# Shaping a minibinder against a bacterial four-helix bundle protein

Target, a bacterial four-helix bundle protein: MTPNELSDRLWHFAARVAKVVDALPDTRTGRHVAGQLIRCGTAAAPNYDEGRVAESRSDFAHKINIALKELVETEGWLKFIVIADLLSKKRLSRVGDECRQLCKILSSSVATSKGRKPTESPESQQRTTTNVPGVGGAAELIY

Starting minibinder, 66 residues: MLTDEEKFEILIENLFEFFKKEYGESGAYVDVQFYYQFPTFEALVKEVRKDKDEAGFDVEELLKNI

The binder meets the target mainly through its second helix, which reaches three patches: the target's N-terminus around M1 and P3, the stretch from V53 to F60, and the stretch from I105 to A111. Binder helix 3 also rests against target R57, while binder helix 1 touches target V110 and R116 to P118.

All structures and binding effects here are computed rather than measured. Each variant makes one or more replacements in the working design, the best binder so far, and is compared with it.

## The flanks of the interface

Does the variant with Y to M at position 36 bind the target more tightly than the working design?

Prediction: No; binding is weaker. Binder Y36, on helix 2, rests against target P3, and with methionine the binder has no reliable placement. Aromatic rings stack well on proline, and a flexible chain may be a poor substitute.

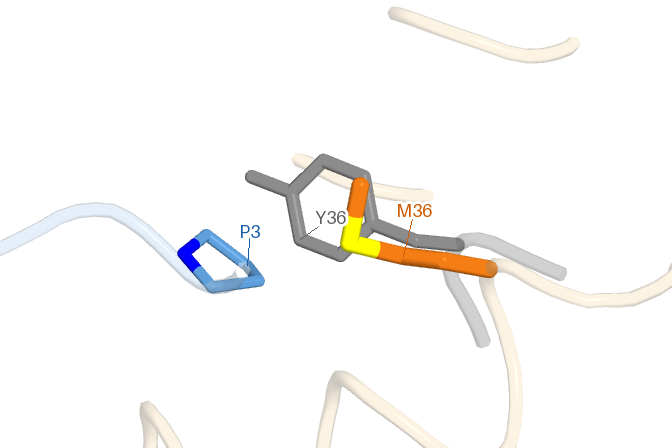
Y to M at position 36 near target P3, with the old side chain gray, the new one orange and target residues blue. These views use one predicted model apiece and draw its polar contacts as dashes; a bond that most other predictions lack is treated as absent in the text.

With A to K at position 55, in which direction does binding move, if at all?

Prediction: Downward; binding deteriorates. Binder A55, on helix 3, only grazes target R57. The lysine variant's position on the target is uncertain, but repulsion between two positive side chains is a plausible cause.

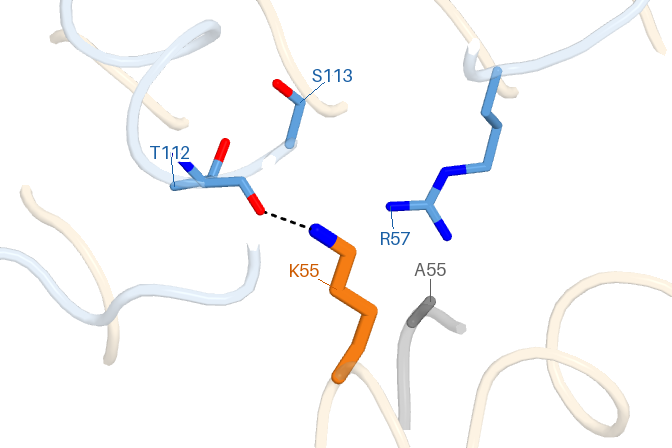
A to K at position 55, with target R57, T112 and S113.

What is the call on E to A at position 22: keep, cut or indifferent?

Prediction: Indifferent; binding is about flat, and the working design stays. Binder E22, on helix 1, brushes target P118, while alanine makes no lasting contact. The hydrogen bond from the backbone of binder G27 to target S108 also disappears, apparently at little cost.

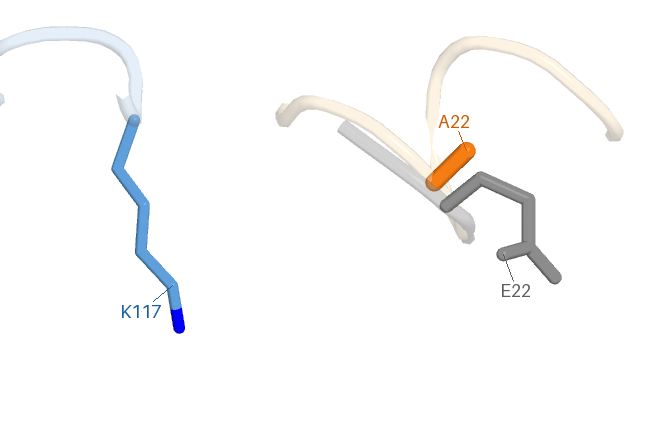
E to A at position 22, with target K117.

## Along the face of helix 2

Do F to V at position 34 and D to E at position 53 together reduce binding?

Prediction: Yes, they reduce it greatly. Binder F34 lies against target A54, S56, R57 and F60, whereas binder D53, on helix 3, has no steady partner. The variant cannot be placed with confidence. Losing the ring is the likelier cause, though this pair does not separate the two effects.

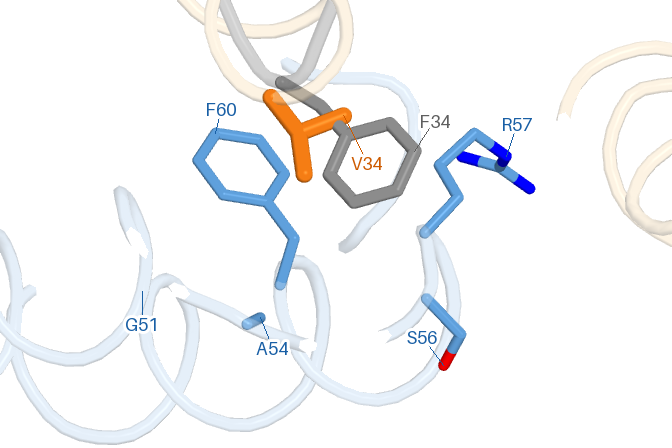
F to V at position 34, with target A54, S56, R57 and F60.

Does the variant with F to W at position 34 retain less affinity than the working design?

Prediction: Yes, it retains less. Tryptophan is still aromatic, yet no dependable complex emerges. Its double ring may fit poorly where phenylalanine sits among target A54, S56, R57 and F60.

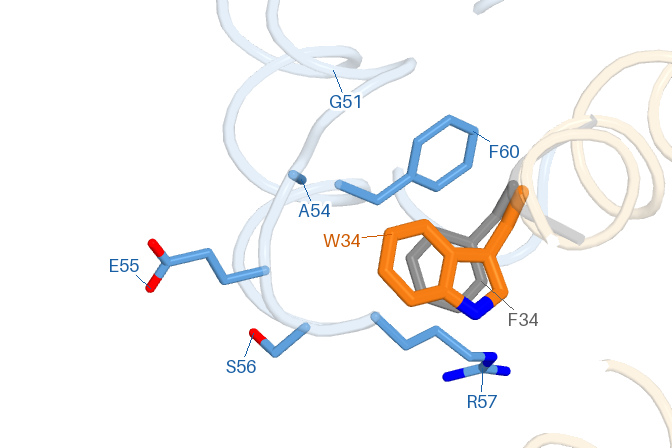
F to W at position 34, with target A54, S56, R57 and F60.

Does G to E at position 27 make the binder hold the target more tightly?

Prediction: No, less tightly. Binder G27 approaches closely enough for its backbone to hydrogen-bond to target S108. Glutamate leaves the binding arrangement unresolved, perhaps because there is little room for a long, charged side chain.

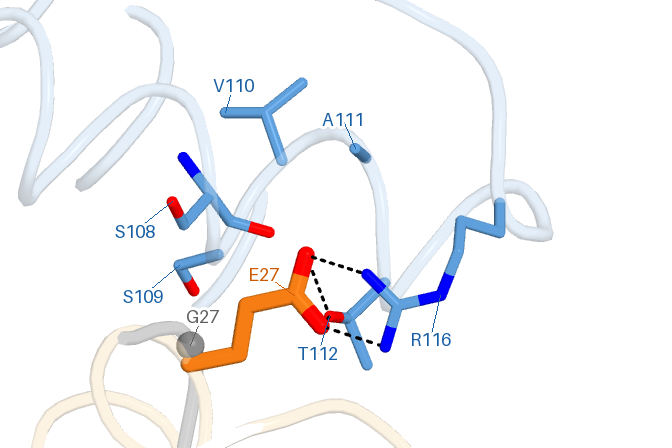
G to E at position 27, with target S108 to T112.

Is binding tighter with E to P at position 22 and F to N at position 34?

Prediction: No; binding is weaker. The variant finds no convincing placement. Proline may distort binder helix 1 where E22 skims target P118, and small, polar asparagine lacks the broad surface that binder F34 offers target R57 and F60. Either or both could be responsible.

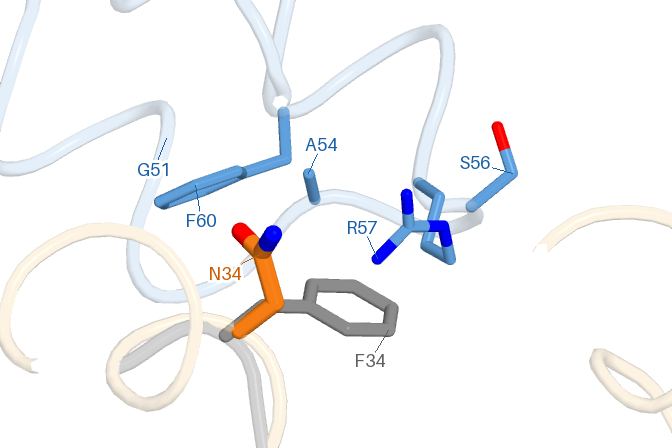
F to N at position 34, overlaid on the earlier design's pose, with target A54, S56, R57 and F60.

Which way, if any, does S to D at position 26 move binding?

Prediction: Upward; binding improves, and D26 joins the working design. Serine only brushes target S108, while aspartate settles against target I105. Elsewhere, binder D31 gains a salt bridge to target R57. The binder gives up hydrogen bonds from G27 to target S108 and from Q33 to the backbone of target M1, as well as V30's contact with target F60. The benefit may therefore come from a wider adjustment of helix 2.

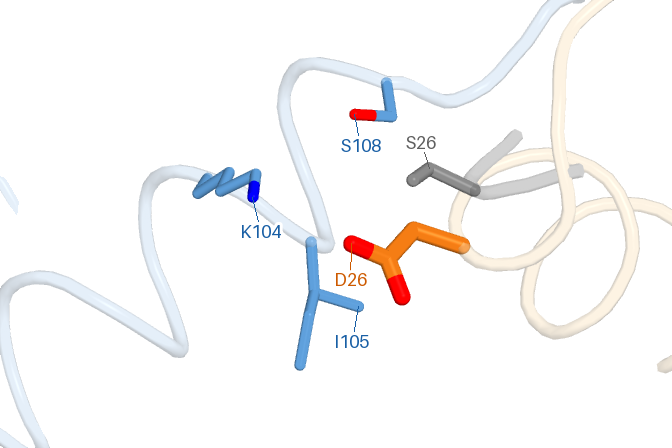
S to D at position 26, with target K104, I105 and S108.

## Helix 3 and the surroundings of target R57

Keep, cut or indifferent: K to E at position 50 together with A to V at position 55?

Prediction: Keep; binding improves, and both replacements carry forward. Binder K50 grazes target E55, while E50 has no steady contact. Binder V55 packs against target R57, which alanine hardly reaches. Binder F19 and Y23 gain contacts with target V110 and S113 respectively, and binder G27 bonds to target S108 again, although binder V30 leaves target I105 and binder D31 loses its hydrogen bond to target S109.

Valine may suit the hydrocarbon stem of the arginine without lysine's repulsion, and a more negative helix could also help. Neither replacement can take sole credit.

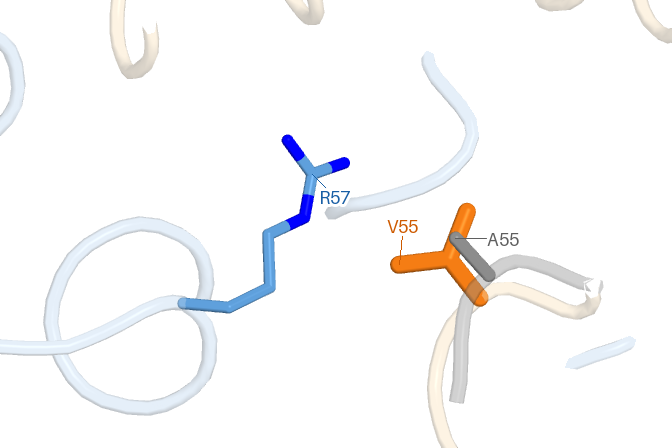
A to V at position 55, with target R57.

Does D to T at position 51 reduce binding to the target?

Prediction: Yes, it reduces it sharply. Binder D51 lies against target R57, and threonine does not maintain that contact. Binder Y23, G27 and D31 also lose contacts, though D31 regains its hydrogen bond to target S109. A negative side chain beside the arginine may help organize the wider interface.

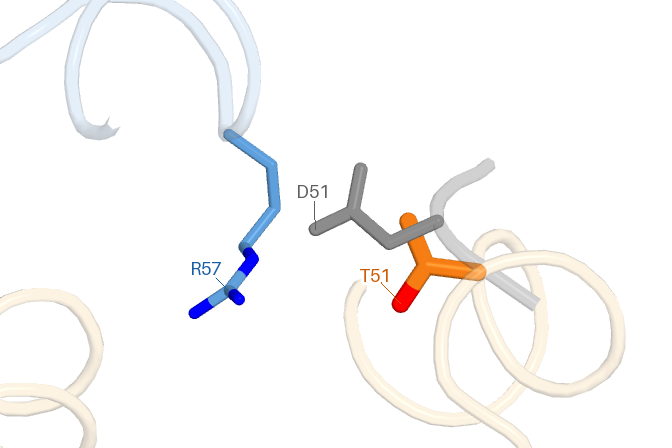
D to T at position 51, with target R57.

Does the variant with Q to R at position 37 and D to N at position 51 retain less affinity?

Prediction: Yes, it retains far less. Binder Q37 touches target V53 and hydrogen-bonds to the backbone of target A54, while binder D51 flanks target R57. The variant has no trustworthy bound arrangement. Both replacements make the binder more positive near that arginine, a possible cause, but their separate shares are unknown.

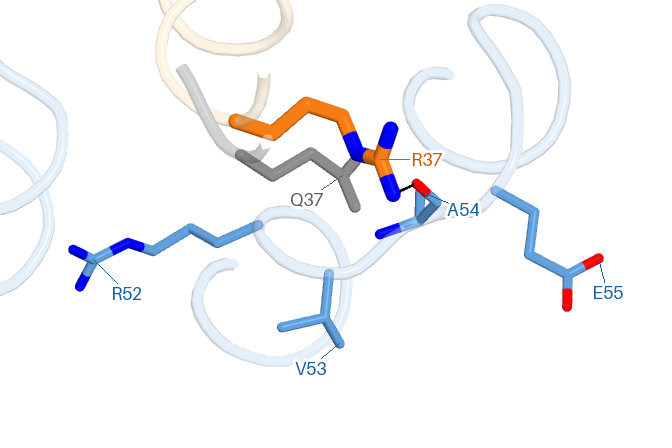
Q to R at position 37, with target R52, V53, A54 and E55.

## The middle and end of helix 2

Does the variant with only F to V at position 34 bind more tightly than the working design?

Prediction: No, much less tightly. This time the loss belongs to position 34 alone, and the binder again lacks a clear placement. Short, branched valine probably cannot cover target A54, S56, R57 and F60 as the ring does.

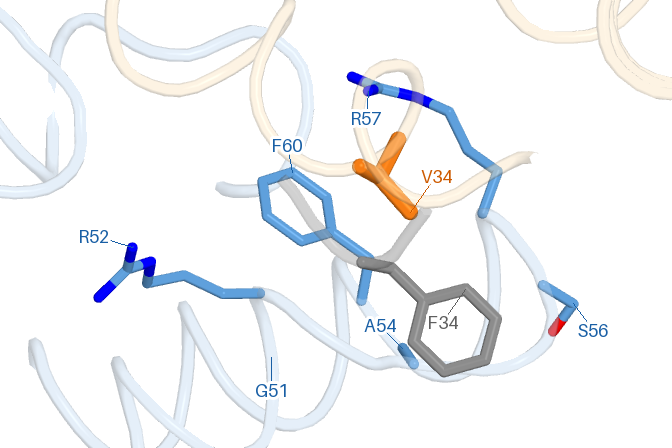
F to V at position 34, with target A54, S56, R57 and F60.

Do V to F at position 30 and Q to M at position 33 give tighter binding?

Prediction: No; binding is far weaker. Binder V30 now nestles against target I64, L106 and S109, and binder Q33 against target P3. No reliable complex emerges for the pair. Phenylalanine may overfill valine's space, but methionine could also contribute.

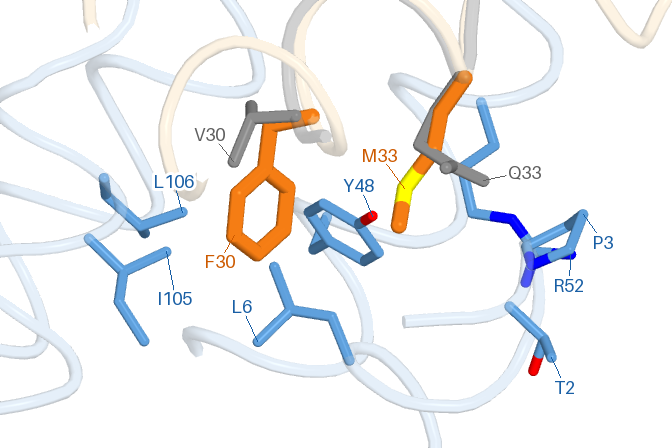
V to F at position 30 and Q to M at position 33, overlaid on the earlier design's pose, with target P3, Y48, I105 and L106.

In which direction, if any, does D to A at position 31 change binding?

Prediction: Downward; binding deteriorates severely. Binder D31 links two target patches. It forms a salt bridge and a backbone hydrogen bond with target R57, touches target S109 and V110, and hydrogen-bonds to the target backbone at V110 and A111. With alanine the placement becomes uncertain, plausibly because a methyl group cannot supply the polar side-chain links.

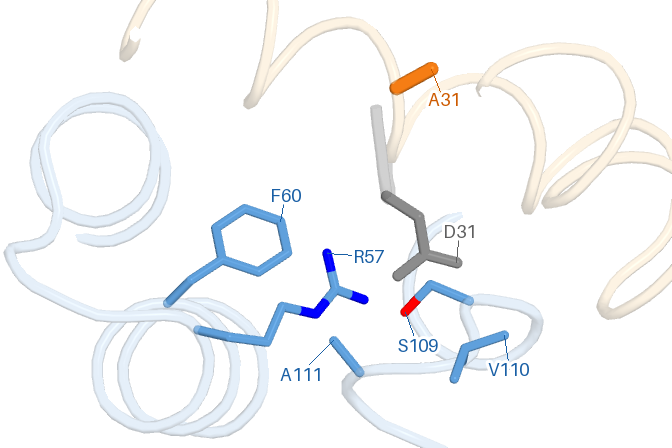
D to A at position 31, overlaid on the earlier design's pose, with target R57, S109, V110 and A111.

What is the call on D to Q at position 31: keep, cut or indifferent?

Prediction: Keep; binding improves, and Q31 enters the working design. Glutamine gives up the salt bridge but hydrogen-bonds to target R57 and to the backbone of target S109. Binder Y23 moves from target V110 and S113 to S109, and binder F19 leaves target V110. Taken with the alanine result, this suggests that hydrogen bonding to both patches matters more than charge. Glutamine is longer than aspartate, and its amide can both donate and accept.

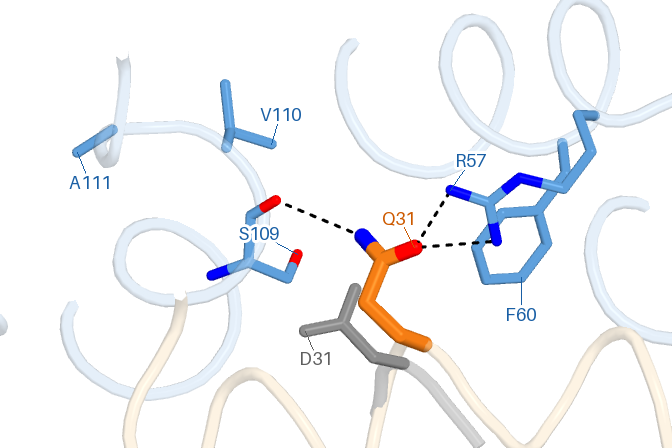
D to Q at position 31, with target R57, S109, V110 and A111.

In this working design, does F to W at position 34 reduce binding?

Prediction: Yes, it reduces it greatly. Tryptophan touches the same target residues as phenylalanine: A54, S56, R57 and F60. Nearby, target R57 loses contact with binder D51 and gains a salt bridge to binder E54. The larger ring may disturb the arginine's surroundings, but the contacts do not fully explain so large a drop.

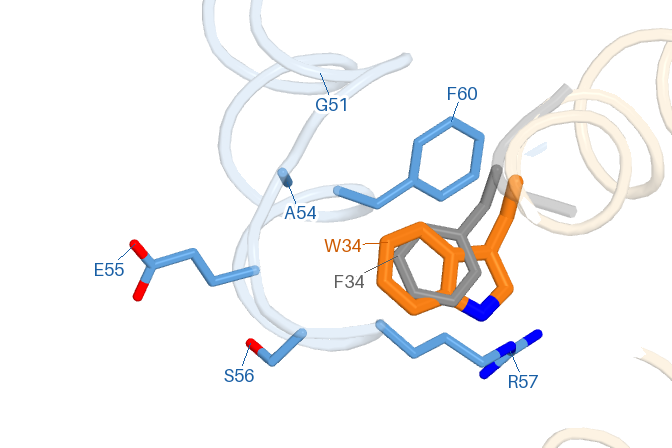
F to W at position 34, with target A54, S56, R57 and F60.

Does the variant with Q to F at position 37 retain less affinity for the target?

Prediction: Yes, it retains much less. Binder Q37 combines packing against target V53 with a hydrogen bond to the backbone of target A54. A phenylalanine side chain cannot make that bond, which may be why this variant has no well-defined placement.

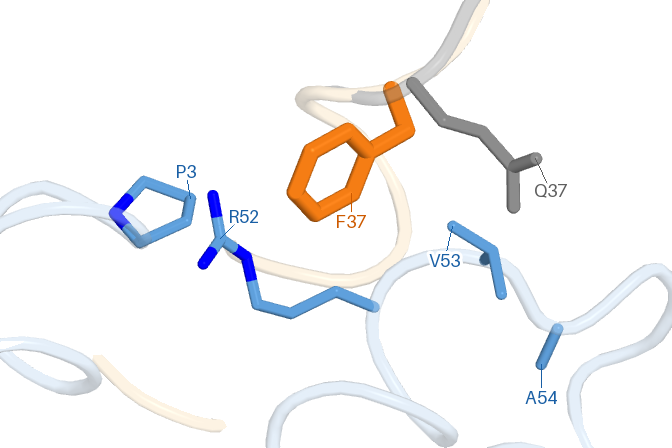
Q to F at position 37, with target P3, R52, V53 and A54.

## Where helix 1 meets helix 2

Does E to R at position 22 make the binder hold the target more tightly?

Prediction: No, far less tightly. Binder E22 now just skims target T112, and arginine finds no steady partner. The binder shifts, losing G27's hydrogen bond to target S108 and Y29's contact with target T2. Since alanine is tolerated in the starting design, added bulk or positive charge may be at fault, but the local contacts offer no clear explanation.

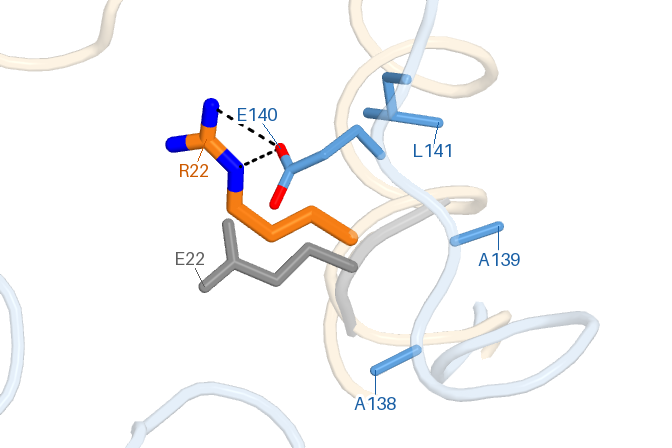
E to R at position 22, with the old binder overlaid on the new pose and target A138 to L141 drawn.

Does the variant with D to K at position 26 bind more tightly than the working design?

Prediction: No; binding is much weaker. Lysine touches target I105, as aspartate does, but the binder moves. Binder G27 loses its bond to target S108, and binder Y29 loses both its packing and its hydrogen bond with target T2. Aspartate is favored over both serine and lysine, suggesting that a short, negative side chain suits this early part of helix 2.

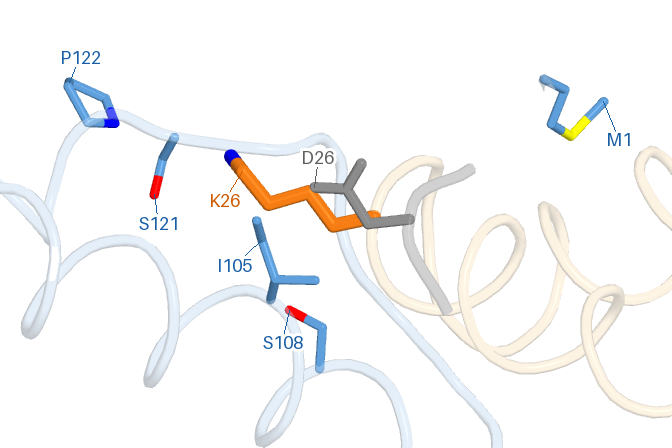
D to K at position 26, with target M1, I105, S108, S121 and P122.

## The whole interface

The best design overall: MLTDEEKFEILIENLFEFFKKEYGEDGAYVQVQFYYQFPTFEALVKEVREDKDEVGFDVEELLKNI

It carries S to D at position 26, D to Q at position 31, K to E at position 50 and A to V at position 55. It is predicted to bind far better than the starting design, and its interface is modelled with confidence.

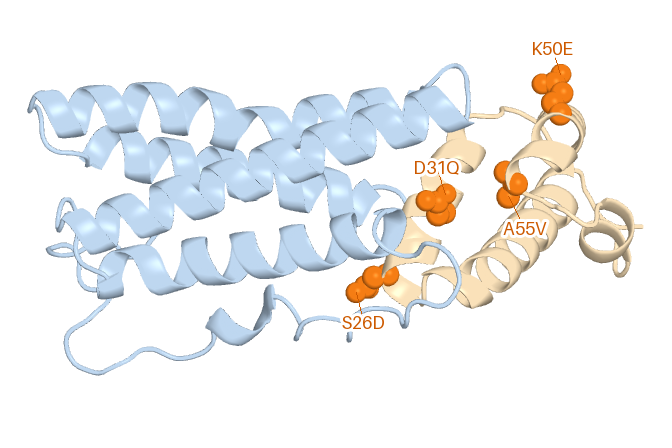
The final complex, with the target pale blue, the binder pale orange and side chains that differ from the start as orange spheres.

The predictions favor a binder that surrounds target R57, here with F19, Q31, F34, D51, E54 and V55. Among the residues tried, they prefer phenylalanine at position 34, aspartate at 51, and glutamine at 31, where it links target R57 to the backbone of target S109. Compact, nonpolar V55 is supported only in combination with E50.

Along the rest of helix 2, they favor a short acidic residue at position 26 beside target I105, glycine at 27 against target S108, tyrosine at 36 on target P3, and a glutamine at 37 that bonds to the backbone of target A54. Binder Y23, Y29 and V30 complete the modelled interface, though none is tested alone.

The predictions argue against shrinking or enlarging binder F34, removing the polar group at position 31 or 37, and placing positive side chains at 22, 26 or 55. They also disfavor phenylalanine at 30 paired with methionine at 33, and arginine at 37 paired with asparagine at 51.